A phenylalanine on a target helix, surrounded by several binder side chains, was the landmark of this site on a phosphoesterase from Archaeoglobales. The binder was a helical minibinder of 81 residues. All structures and effects on binding described here came from computation, and none was measured.

Target sequence: MRFAVVSDTHDNLSAVKELADALSKEKLDFVVHAGDVIAPFTLKEFERLGVKLYIAFGNNDGERRILTQIAERNSWEIGDIVEFPGGVVYHGTDKRVLEVLKKLETLVVFGHTHEVLKEKNLLNPGEVCGYLTGKRTYAIVEDGEISILEL

Starting binder: MTEEDILSHMNDEQRARFLNKSEGWREFALDEFRKYGTSLDELYEAYKENPAQFNEFHGVPDLGADDVLSFDEFIDLMIAQ

In silico complex, binder last:
Amino acid sequence: MRFAVVSDTHDNLSAVKELADALSKEKLDFVVHAGDVIAPFTLKEFERLGVKLYIAFGNNDGERRILTQIAERNSWEIGDIVEFPGGVVYHGTDKRVLEVLKKLETLVVFGHTHEVLKEKNLLNPGEVCGYLTGKRTYAIVEDGEISILEL
Amino acid sequence: MTEEDILSHMNDEQRARFLNKSEGWREFALDEFRKYGTSLDELYEAYKENPAQFNEFHGVPDLGADDVLSFDEFIDLMIAQ
Repeated sequence: MRFAVVSDTHDNLSAVKELADALSKEKLDFVVHAGDVIAPFTLKEFERLGVKLYIAFGNNDGERRILTQIAERNSWEIGDIVEFPGGVVYHGTDKRVLEVLKKLETLVVFGHTHEVLKEKNLLNPGEVCGYLTGKRTYAIVEDGEISILEL
Repeated sequence: MTEEDILSHMNDEQRARFLNKSEGWREFALDEFRKYGTSLDELYEAYKENPAQFNEFHGVPDLGADDVLSFDEFIDLMIAQ
């Protein structure tokens, strides 16, 4: 099973287009977005990938009605905490919720901090937008192996 | 439709919000809007002709019957994406 993990795309549609181009060259079973999508246009751009998305709402996702409509028309999953094949995704806004989730015996994907983290069962792919760190990153997970890639 | 064209049909608040978006976002928006015509007026007419389509593809509320959002309300929603 091979999937991409992305987070914190914000309104950087130029970075989103670069990401979608990179992911379109991969044979992915699905994509996980750990939240702070912010711009619904980001989800519209991901439609061209032709794979299912699992999306967590971030603390800055204010257009939730529009985000949900896009997800529903594509049969994607979206919510505050979302299960996907091989794990669970939560944005990480509430540190105590994340601490409870990390006790699970499954991969826990999060975002929010914009910093890459690979620790035990936790994965943060870093930020796609590059606004906080200057690096634009995402992850590919294949059969439990995690690779961090830079745009 | 050019960025100058759409800005000229916006009120001051809408113009400020649109210009506060990233360059990539503004380019994406122009490409989306161009699917419906050459101006914001034509975009609004397309919405009025098929509110269900705009609800499905852009999240604009479908008010039913002959009820439609005002031009300003509609543009506010289209630039909130």

That phenylalanine was Phe41. From helix 3 of the binder, Trp25, Phe28, Ala29 and Glu32 rested against it, and the two aromatic residues also covered target Leu13. The binder's terminal Gln81 hydrogen-bonded to the Phe41 backbone and to target Lys44. On one flank, binder Ser22 hydrogen-bonded to target Asp11; on the other, binder helix 5 met target Lys44, Gln69 and Arg73, mostly through its backbone. Each candidate was built on the template, meaning the best design so far.

The substitution A29K, in helix 3, gave a far poorer predicted binder and was discarded. Ala29 had held its methyl group against target Phe41, whereas the lysine variant could not be placed reliably on the target. A long, charged side chain probably fitted badly so close to the nonpolar ring.

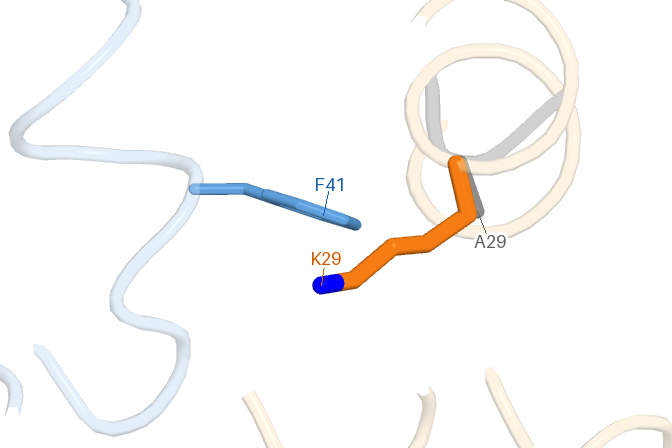
A29K overlaid on the earlier pose beside target Phe41, with the old side chain in gray, the new one in orange and the target in blue. Each close-up shows one of several predicted models, with close polar atoms joined by dashes; the text goes by what most predictions agree on, which may be fewer bonds.

Pairing A29I with the loop substitution G59T was predicted to impair binding severely, and the template stayed unchanged. Ala29 had contacted target Phe41, and Gly59 had grazed target Ile66 and Gln69. Both replacements are branched near the backbone and could have crowded their surroundings, but no trustworthy pose emerged, and their effects could not be separated.

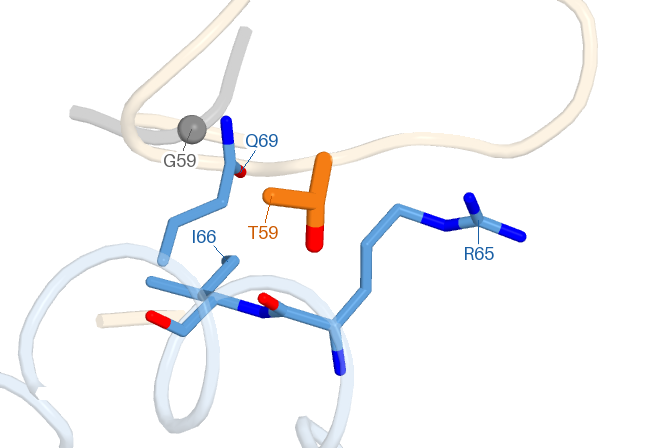
G59T superimposed on the earlier pose, with target Arg65, Ile66 and Gln69.

With F33Y in helix 3, the modelled interaction became much stronger, and this candidate became the template. Phe33 had made no consistent target contact, while Tyr33 just reached target Phe41. Elsewhere, binder Leu77 settled against target Ile66. The hydroxyl may have extended the ring's reach or adjusted the helix's seating, although such modest contacts only partly explained the gain.

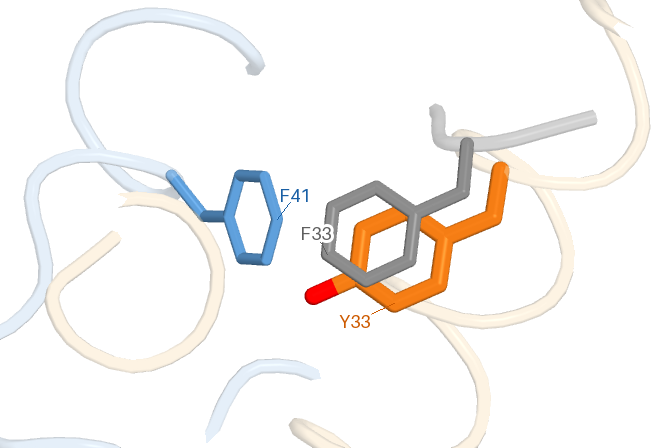
F33Y shown with target Phe41.

E56W, in helix 5, was predicted to be strongly deleterious and was not kept. The backbone of Glu56 had hydrogen-bonded to target Arg73; Trp56 lost that bond and only brushed target Lys44. Since tryptophan offers the same backbone groups, its bulk presumably shifted how this segment met the target.

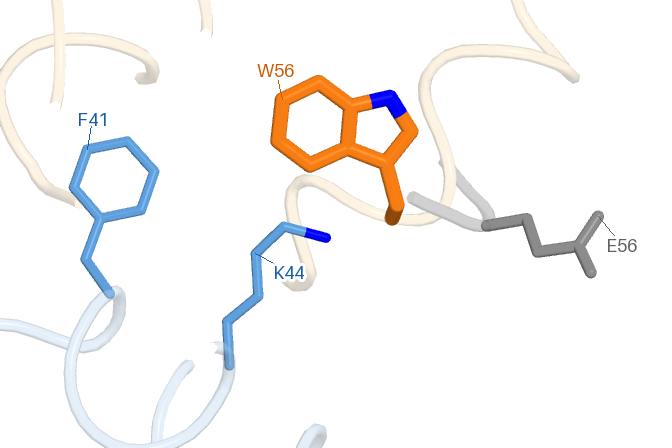
E56W with target Phe41 and Lys44, the old binder overlaid on the new pose.

A candidate combining Y33H in helix 3 with A80N in helix 6 was a much poorer predicted binder and was set aside. In the template, Tyr33 lightly touched target Phe41 and Ala80 lay against target Glu63. The variant had no dependable pose, so the smaller, more polar ring, the added amide or both could have been responsible.

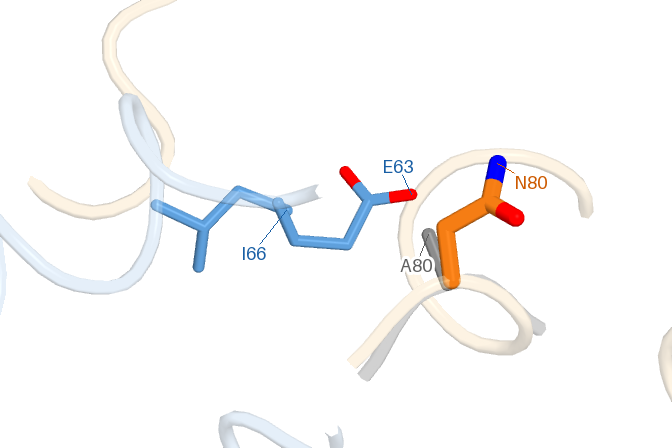
A80N placed on the earlier pose, with target Glu63 and Ile66.

The modelled interaction weakened sharply with S22Y, in the loop before helix 3, so serine stayed. Ser22 had nestled against target Asp11, making one hydrogen bond through its own backbone and another to the aspartate's backbone. The variant's position was uncertain, but tyrosine carries its hydroxyl much farther out and probably could not reproduce this compact arrangement.

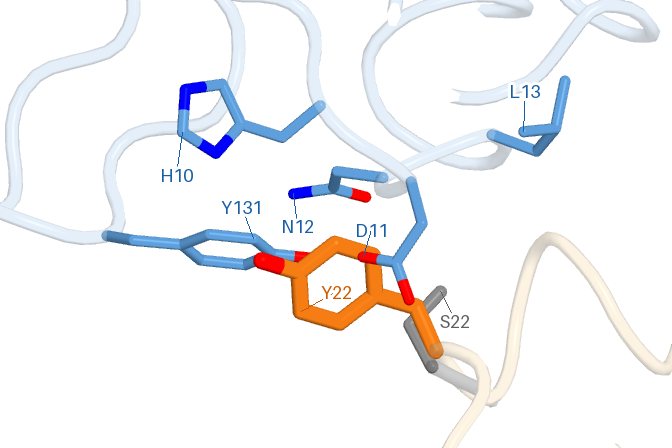
S22Y overlaid on the earlier pose among target His10, Asp11, Asn12, Leu13 and Tyr131.

I79L, in helix 6, was predicted to improve binding and joined F33Y in the template. Neither isoleucine nor leucine made a lasting target contact here, and binder Leu77 actually lost its packing against target Ile66. The contacts therefore did not explain the gain. Leucine's greater preference for helices was one possible cause.

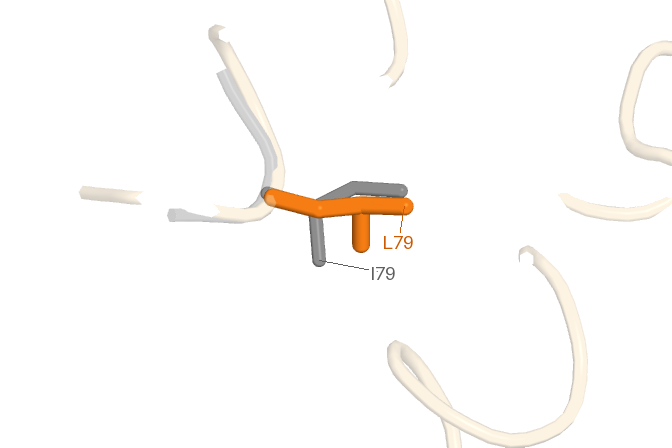
I79L, with no target residue near enough to be drawn.

Making W25F in helix 3 produced a far poorer predicted binder, and tryptophan was retained. Trp25 had spanned target Leu13 and Phe41, while the phenylalanine variant found no convincing placement. A single ring was probably too small to cover both residues, which suggested that aromatic character alone was not enough here.

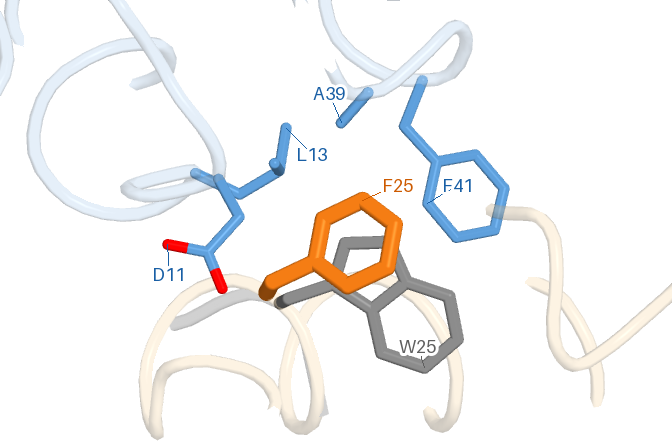
W25F superimposed on the earlier pose, with target Asp11, Leu13, Ala39 and Phe41.

G24N, also in helix 3, was predicted to be deleterious and was dropped. Gly24 had only skimmed target Leu13 and Ser14, whereas Asn24 hydrogen-bonded to target Asn12 and Ser14 and leaned on Asn12. Binder Ser22 traded its packing against target Asp11 for another hydrogen bond, and binder Phe28 lost its packing against target Lys17 and Glu45. The new polar bonds, which compete with water, apparently did not repay those losses.

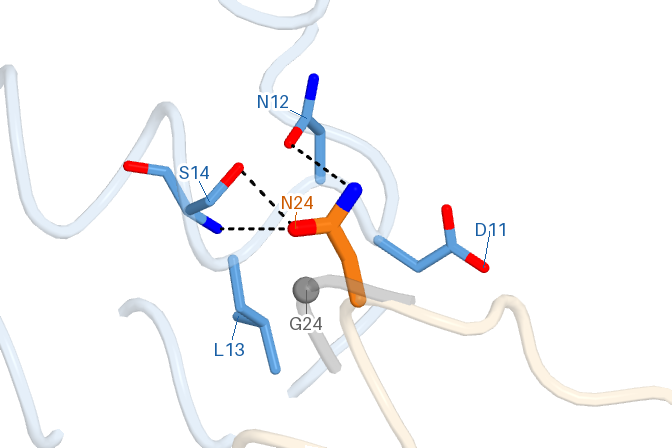
G24N with target Asp11, Asn12, Leu13 and Ser14.

Together, L40F in helix 4 and M78I in helix 6 were predicted to be beneficial, and both entered the template. Neither position held a steady contact with the target before or after. These hydrophobic exchanges may have improved the binder's internal packing, but the interface offered no explanation, and neither could be credited alone.

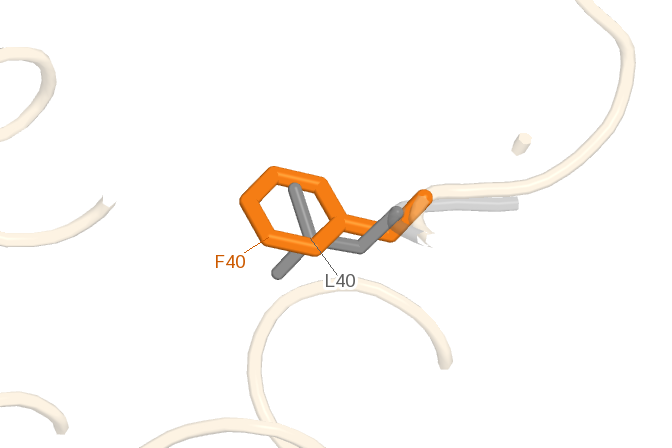
L40F, with no target residue within drawing distance.

The loop substitution G59F weakened the modelled interaction, so glycine remained. Gly59 had made glancing contact with target Ile66, Gln69 and Arg73, while Phe59 pressed against target Lys44, Gln69, Ile70 and Arg73. The added contact did not account for the decline. The loop may have depended on glycine's backbone freedom, an idea also compatible with the earlier candidate containing G59T.

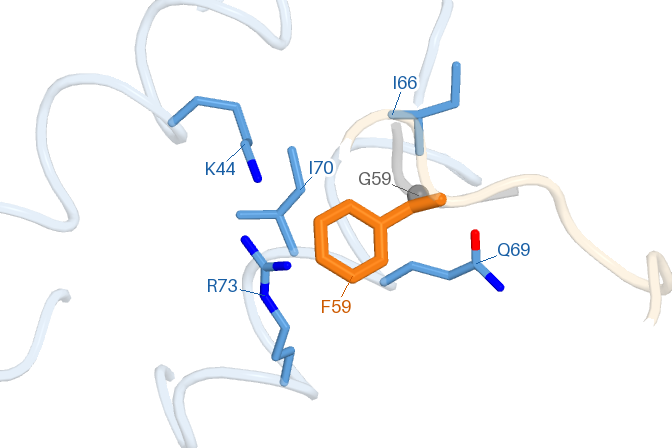
G59F among target Lys44, Ile66, Gln69, Ile70 and Arg73.

When W25F in helix 3 was combined with the loop substitution D62P, the pair was predicted to impair binding greatly, and neither was kept. Trp25 had covered target Leu13 and Phe41, and Asp62 had formed a salt bridge with target Arg65. No reliable pose remained. Proline cannot supply that charge, but W25F had been very costly alone, so the effect of D62P was unresolved.

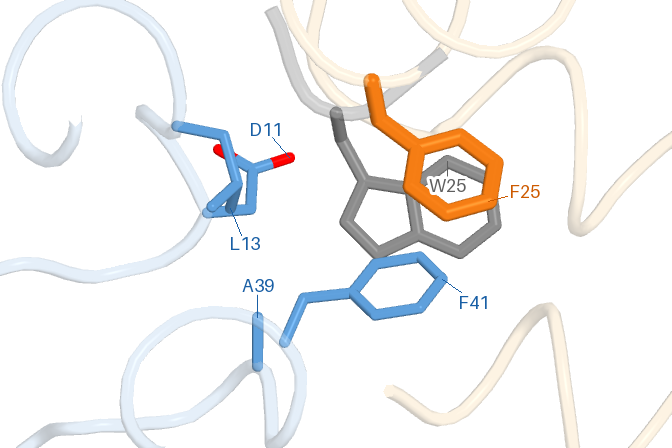
W25F from the paired candidate, overlaid on the earlier pose with target Asp11, Leu13, Ala39 and Phe41.

The candidate carrying P51L, in helix 5, was a much poorer predicted binder and did not replace the template. Pro51 had no regular contact with the target, yet the leucine variant could not be positioned with confidence. Proline's rigid backbone may have helped to orient helix 5, whose later residues did meet the target.

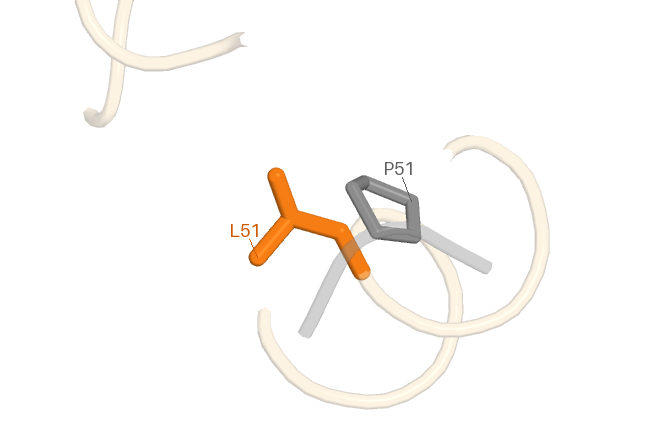
P51L placed on the earlier pose, with no target residue close enough to show.

Y33I in helix 3 and L77F in helix 6 were jointly predicted to be highly deleterious and were rejected. Tyr33 by now rested against target Phe41, a contact that Ile33 lacked. Phe77 lay more fully against target Ile66 than Leu77 had. Meanwhile, target Lys44 gained a hydrogen bond with binder His58 but lost its packing with binder Phe57. Removing the tyrosine was a plausible cause, though this pair did not isolate it.

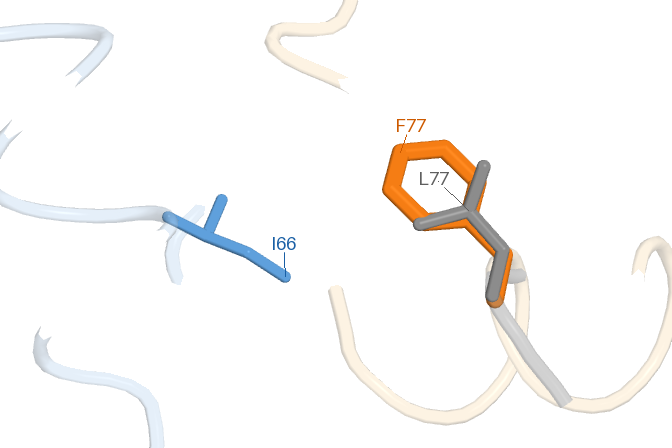
L77F beside target Ile66.

With H58D in helix 5, the modelled interaction grew far weaker, and histidine stayed. His58 had lightly touched target Lys44, Ile66 and Arg73. Asp58 contacted target Ile70 and formed a salt bridge with Arg73, but its neighbours changed partners. The backbone of binder Glu56 switched from Arg73 to Lys44, binder Phe57 lost its packing against Lys44, and the backbone of binder Gly59 bonded to target Gln69. The new charge pair seemingly displaced a more favorable network.

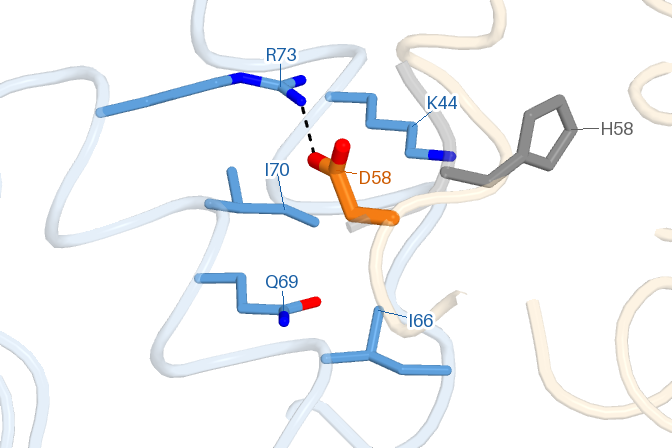
H58D with target Lys44, Ile66, Gln69, Ile70 and Arg73.

The reversion Y33F, in helix 3, was predicted to impair binding heavily, so tyrosine was retained. Tyr33 had lain against target Phe41, whereas Phe33 made no persistent target contact. This single substitution isolated the hydroxyl's contribution. No hydrogen bond from it to the target was seen, so it may have acted by extending or positioning the side chain.

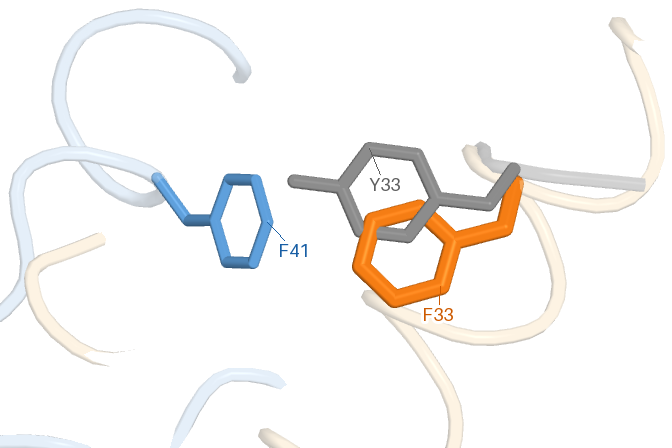
Y33F shown with target Phe41.

The best design overall carried F33Y, L40F, M78I and I79L. It was a far better predicted binder than the starting design, and its interface was modelled with confidence.

Final binder: MTEEDILSHMNDEQRARFLNKSEGWREFALDEYRKYGTSFDELYEAYKENPAQFNEFHGVPDLGADDVLSFDEFIDLILAQ

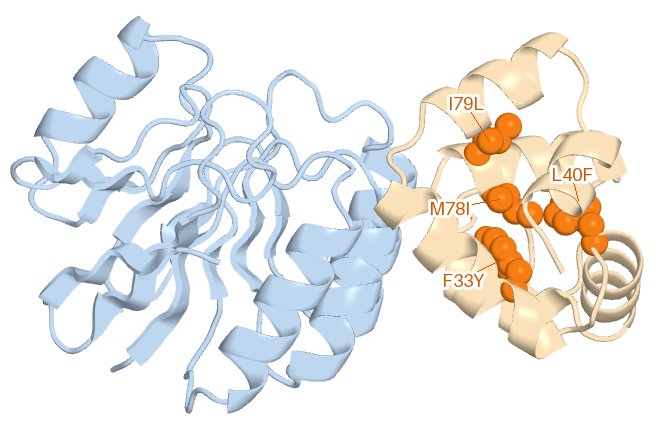
The whole final complex, with the target in pale blue, the binder in pale orange and side chains that differ from the start as orange spheres.

The predictions favored a binder that surrounded target Phe41 with a large aromatic residue at Trp25, another ring at Phe28, a small side chain at Ala29 and specifically tyrosine at position 33. Trp25 and Phe28 also covered target Leu13, while binder Gln81 hydrogen-bonded to the Phe41 backbone and target Lys44. Around this centre, the favored design kept a compact Ser22 against target Asp11, and the backbone of binder Glu56 and Phe57 facing target Arg73 and Lys44. Binder Pro61 and the acidic Asp62 met target Arg65, and the small Ala80 met target Glu63, although none of these three positions was tested alone.

Away from the interface, the predictions favored binder Leu79, the pair Phe40 and Ile78, and retention of Pro51. They disfavored bulky rings at binder positions 22, 56 and 59, a smaller ring at 25, lysine at 29, and new polar contacts at 24 or 58 that came at the expense of existing packing and backbone hydrogen bonds.